The binder covers a surface of loops, short strands and helical turns on its target, an L,D-transpeptidase catalytic domain-containing protein. Nothing here has been assayed: the structures and all effects on binding are model predictions.

Target sequence: MHTAISAKFINITAAALMGSALLFGANAAHAANSIVARVSLSQQVMEVSVDGRPTFAWKVSTGDRAHVTPTGSFKPTRMHEMWYSKKYDNAPMPHSVFFSGGYAVHATYAIKRLGQPASHGCVRLHPDNAADFYQLVETFGAANTSIVIVK

Starting minibinder, 93 residues: MEISEETEKKIKEFFEKEIKPYLKENYGKEVSFEEFLEVAKSNPDFADYVLDVIEKFEGSLPEKIKEQRLSILMFYIEFELKKKFGKKKYLFF

Binder helix 3 lies along target residues Y109 to R113 and reaches H126 to D128, while helix 4 crosses the target's M82, Y84 and A91 to H95. Each design mutates the parent sequence, the best binder so far, and is compared with it.

F75A is a probable improvement in predicted binding. On helix 4, F75 rests against target M82 and Y84, whereas alanine touches target P92. Binder K56 also loses its hydrogen bond to target H126. The smaller side chain may let the helix settle more comfortably. F75A joins the parent sequence.

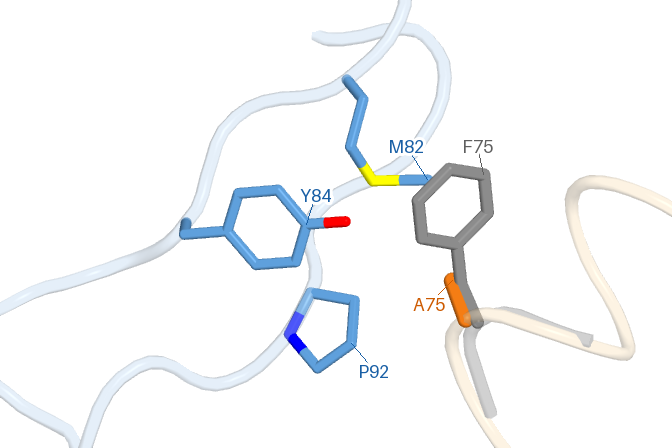
F75A beside target M82, Y84 and P92, with the old side chain gray, the new one orange and target residues blue. In every panel, a dashed line is a polar contact in that particular model; only those that persist from model to model count as bonds in the text.

The F79S variant's affinity is estimated to be lower than the parent's. One turn along helix 4, F79 covers target N90, A91 and P92, but serine reaches only P92. Binder I72 gains contact with target Y109 as N43 and D45 lose it. Reduced nonpolar coverage is a plausible cause, and F79 stays.

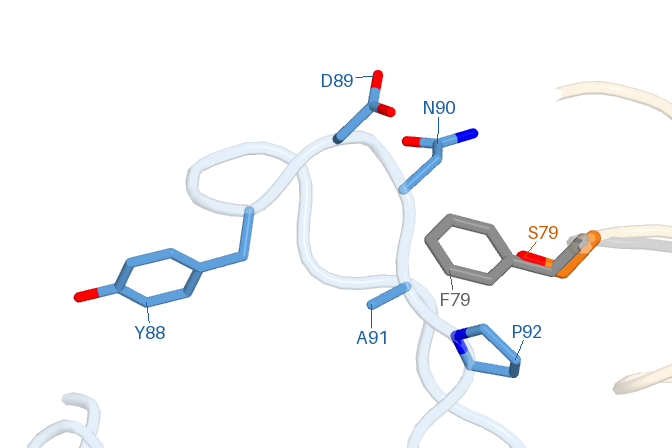
F79S beside target Y88 to P92.

What Y76M does to predicted binding is weaken it greatly. Y76, in the middle of helix 4, sits against target P92, P94, T108 and Y109 and hydrogen-bonds to the backbone of A107. Methionine gives up T108 and the hydrogen bond, though these losses may not account for so large a drop. Y76 remains.

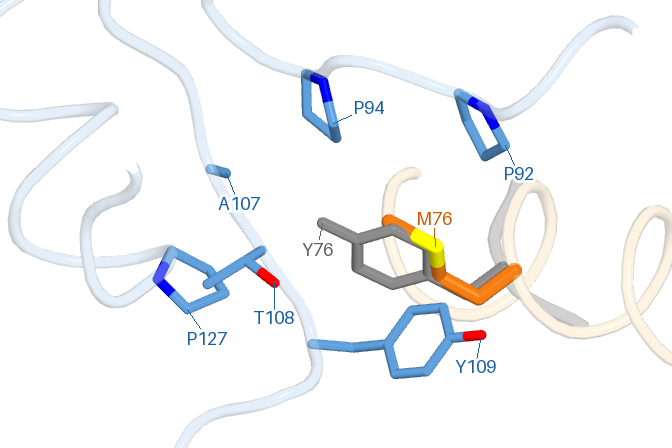
Y76M among target P92, P94, A107 to Y109 and P127.

Variant R69K has increased predicted affinity relative to the parent. Both side chains form a salt bridge from helix 4 to target D128, so the contacts do not explain the gain. K69 is carried forward.

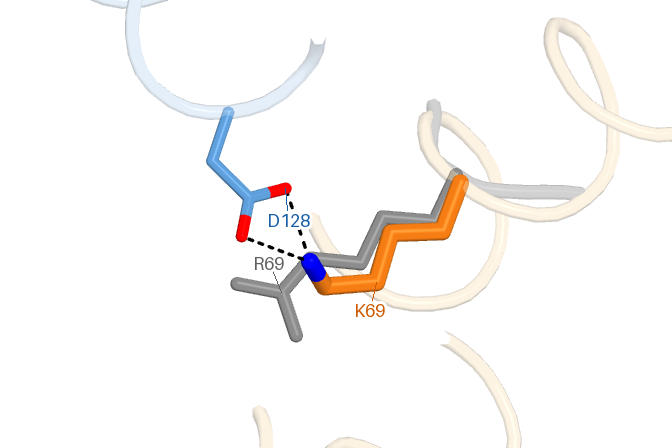
R69K beside target D128.

With D48N, I72L and F79Y together, predicted affinity falls. On helix 3, N48 still touches target K112 but lacks the charge for the salt bridge D48 makes. L72 keeps target P94, loses H95 and adds a backbone hydrogen bond to Y109, while Y79 preserves the phenylalanine's contacts. Binder N43, D45 and F46 all lose target Y109. No single mutation can be blamed, and none is kept.

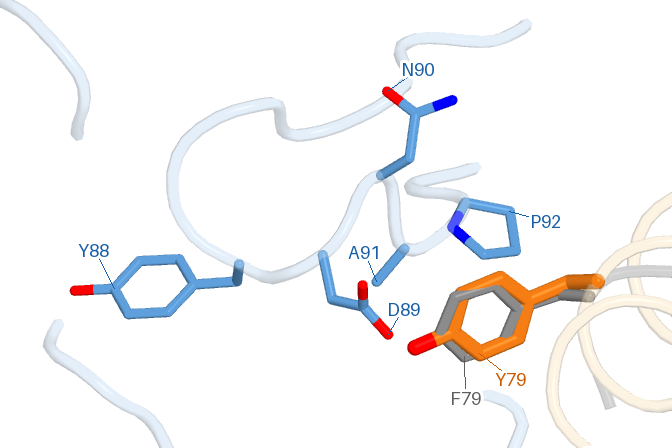
F79Y beside target Y88 to P92.

Summed up briefly, the prediction for N43A, K56L and Y76D combined is much worse. The model cannot place this variant reliably, so its contacts are unknown. In the parent, N43 hydrogen-bonds to target Y109, K56 pairs with target D128, and Y76 lies against target P92 and P94. Removing two polar partners while putting an acid beside prolines could all contribute. The parent stands.

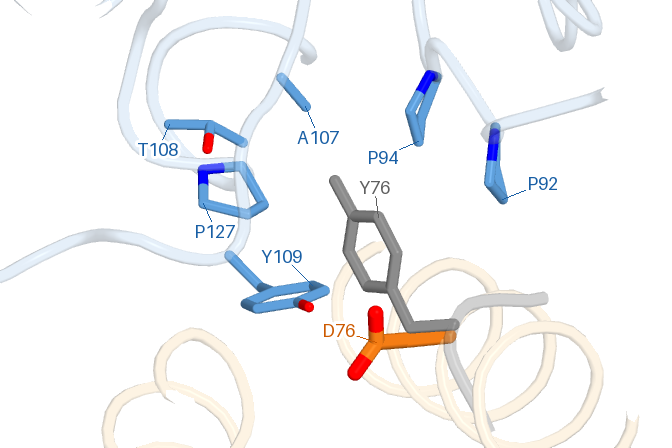
Y76D, laid onto the parent's pose, among target P92, P94, A107 to Y109 and P127.

Q68R, I77L and F93I together are a probable improvement in modelled binding. On helix 4, R68 keeps the glutamine's contact with target H95, reaches A131 and adds another salt bridge to D128. Position 77 has no persistent target contact before or after. At the binder's tail, I93 touches target Y84, where F93 had no stable partner. The added charge pair is an attractive explanation, but it is not isolated. All three enter the parent sequence.

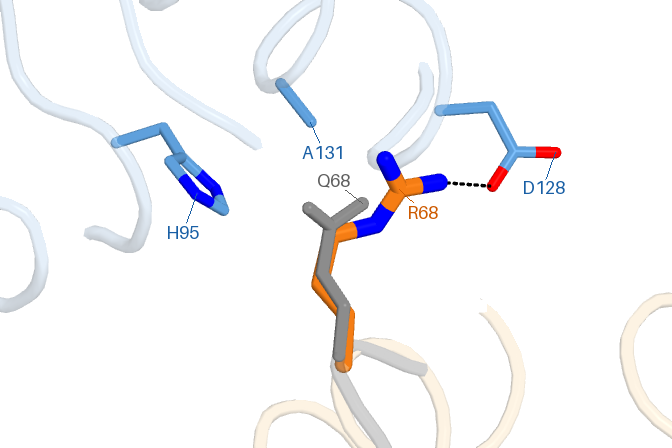
Q68R beside target H95, D128 and A131.

The I93A variant's affinity is estimated to be close to the parent's. Alanine lets go of target Y84, and binder D45 gains packing against target R113. The tail contact therefore seems to contribute little. The parent keeps I93.

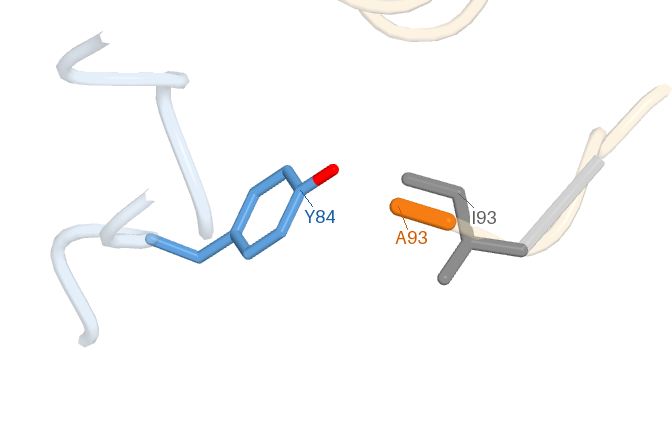
I93A beside target Y84.

Y76R is predicted to weaken binding. Arginine retains target P92 and Y109 but loses P94, T108 and the A107 hydrogen bond. Binder E80 also detaches from target Y109, and binder D48 loses its salt bridge to K112. The cost may be spread across the interface, and the mutation is dropped.

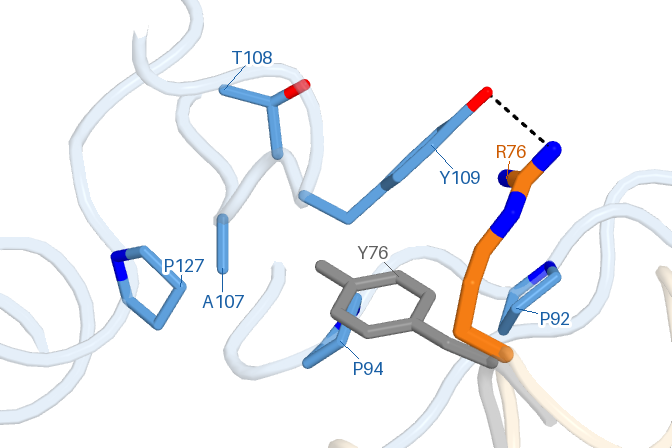
Y76R among target P92, P94, A107 to Y109 and P127.

Variant Y76K roughly matches the parent in predicted affinity. Lysine touches only target Y109, and binder N43, F46 and E80 each lose an interaction with that ring. Binder I72 may compensate, picking up target P127 and Y109, including a backbone hydrogen bond to the latter. Since lysine keeps fewer contacts than methionine or arginine yet fares better, local packing alone cannot explain this position. Y76 is retained.

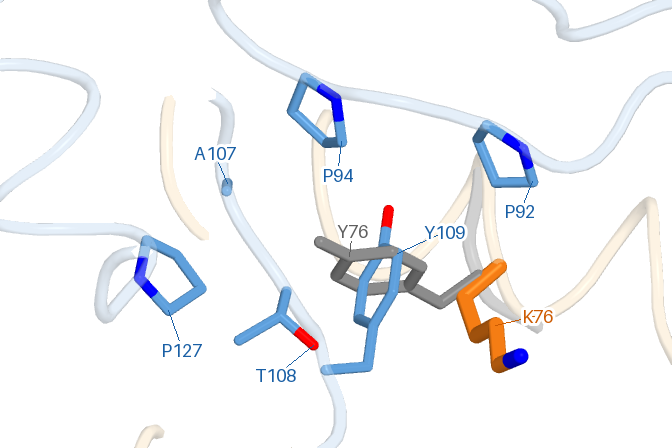
Y76K among target P92, P94, A107 to Y109 and P127.

For D52K, K69L and F79L combined, predicted affinity falls steeply. No trustworthy bound arrangement emerges. The mutations reverse the charge of a helix 3 residue that hydrogen-bonds to target H126, remove a partner of target D128 and shrink the side chain over target N90 to P92. Their shares cannot be separated, and all are discarded.

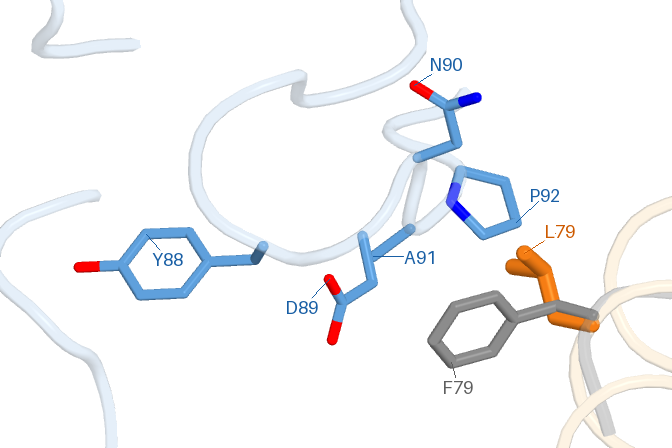
F79L, laid onto the parent's pose, beside target Y88 to P92.

In a word, the prediction for Y76F is neutral. Phenylalanine preserves packing against target P92, P94, T108 and Y109 without the hydrogen bond to A107, which suggests that the hydroxyl is dispensable. On helix 3, D48 loses its salt bridge to target K112 and D45 gains packing against target R113. The parent is unchanged.

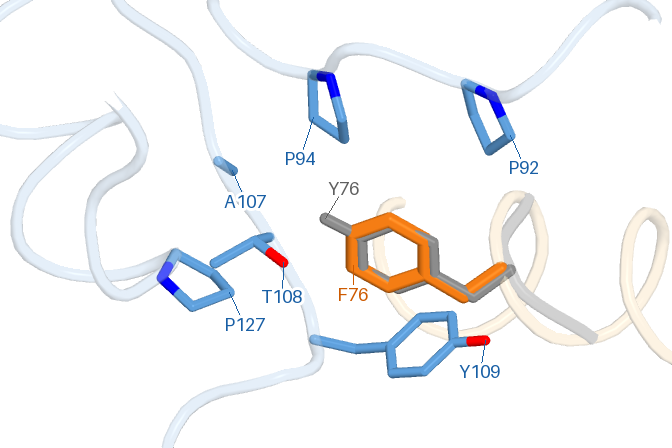
Y76F among target P92, P94, A107 to Y109 and P127.

Y49R, D52E and K69R together are a probable impairment of modelled binding. On helix 3, R49 keeps target Y109 and P127 but loses I111. E52 retains I111 and the H126 hydrogen bond, adds packing on H126 and avoids the close approach to like-charged target D128. R69 still pairs with D128, although it reverses an earlier favorable change. That reversal or the lost aromatic packing could be responsible. None is adopted.

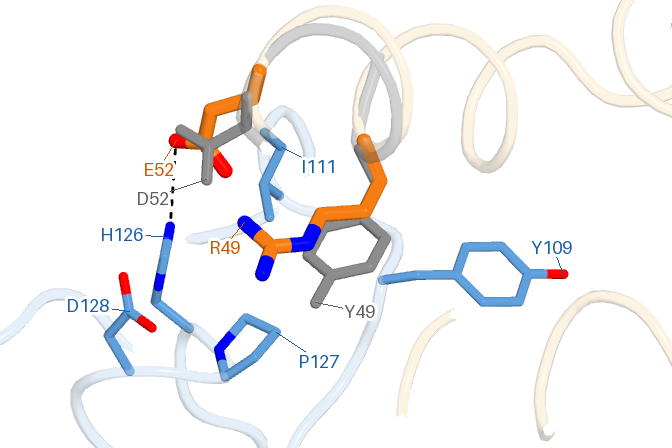
Y49R and D52E beside target Y109, I111 and H126 to D128.

The N43R variant's affinity is estimated to be about level with the parent's. In the loop before helix 3, N43 hydrogen-bonds to target Y109, whereas arginine only grazes it. That bond appears expendable, but with no gain, N43 stays.

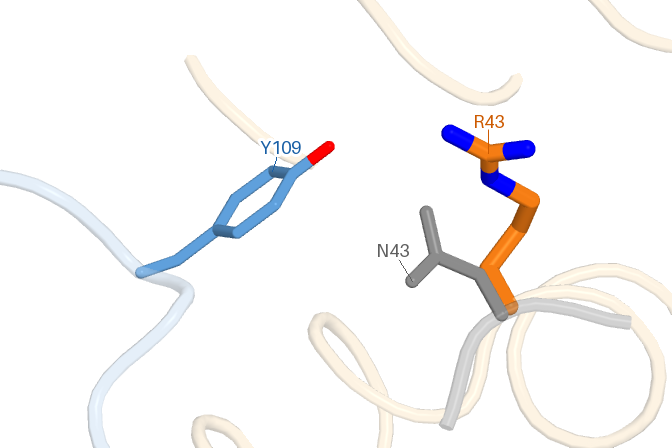
N43R beside target Y109.

I72W is predicted to weaken binding sharply. I72 rests on target P94, while tryptophan leaves it for H95, P127 and A131. Binder R68 loses target H95, and binder A75 loses a contact that it has in the parent with target M82. The bulky ring probably displaces helix 4 despite touching more residues. I72 is kept.

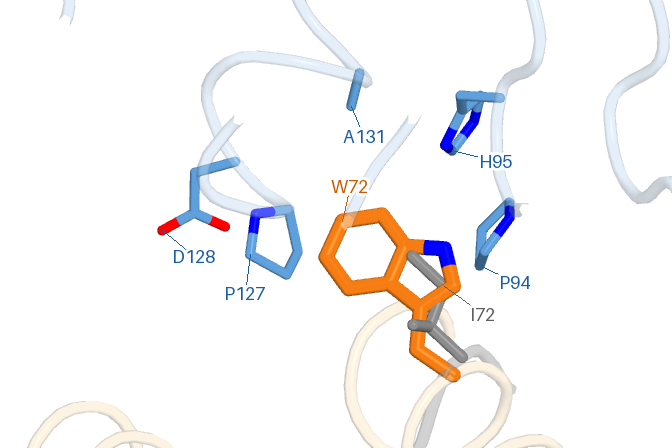
I72W beside target P94, H95, P127, D128 and A131.

Variant E80F is comparable to the parent in predicted affinity. Phenylalanine on helix 4 still packs against target Y109 but cannot make the glutamate's hydrogen bond. Binder Y76 gains a bond to the Y109 backbone, while binder N43 and F46 lose touch with that residue. These changes seem to offset one another, and E80 remains.

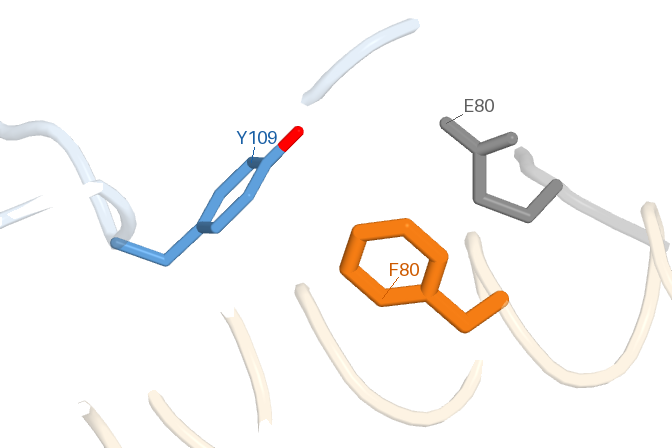
E80F beside target Y109.

The best design overall carries Q68R, R69K, F75A, I77L and F93I. It is predicted to bind far better than the start, with a confidently modelled interface.

Final sequence: MEISEETEKKIKEFFEKEIKPYLKENYGKEVSFEEFLEVAKSNPDFADYVLDVIEKFEGSLPEKIKERKLSILMAYLEFELKKKFGKKKYLFI

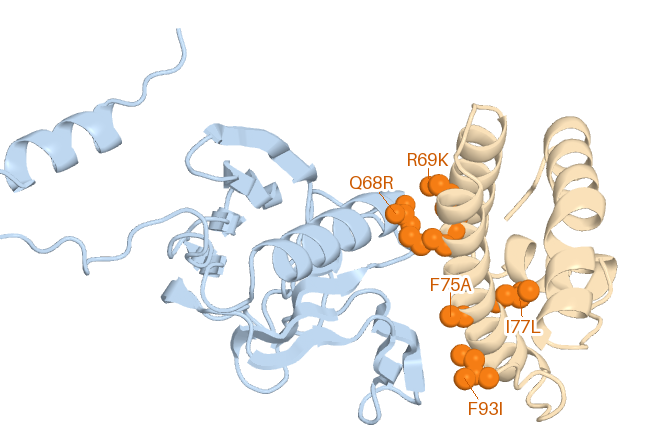
The final complex, with the target pale blue, the binder pale orange and side chains that differ from the start as orange spheres.

The predictions favor a closely fitted helix 4 over the target's P92 and P94: alanine at binder position 75, a moderately sized isoleucine at 72, tyrosine or phenylalanine at 76, and phenylalanine at 79. Lysine is also tolerated at 76. Target D128 is met by positive side chains at binder 56, 68 and 69, with lysine preferred over arginine at 69.

On helix 3, the best design places Y49 against target Y109, I111 and P127, D52 at target H126, and D45 and D48 opposite target R113 and K112. These were never mutated alone, so their individual value is uncertain. Binder positions 43, 80 and 93 each tolerate the substitution tried singly. The predictions argue against tryptophan at 72, methionine or arginine at 76, serine at 79, and a return to phenylalanine at 75.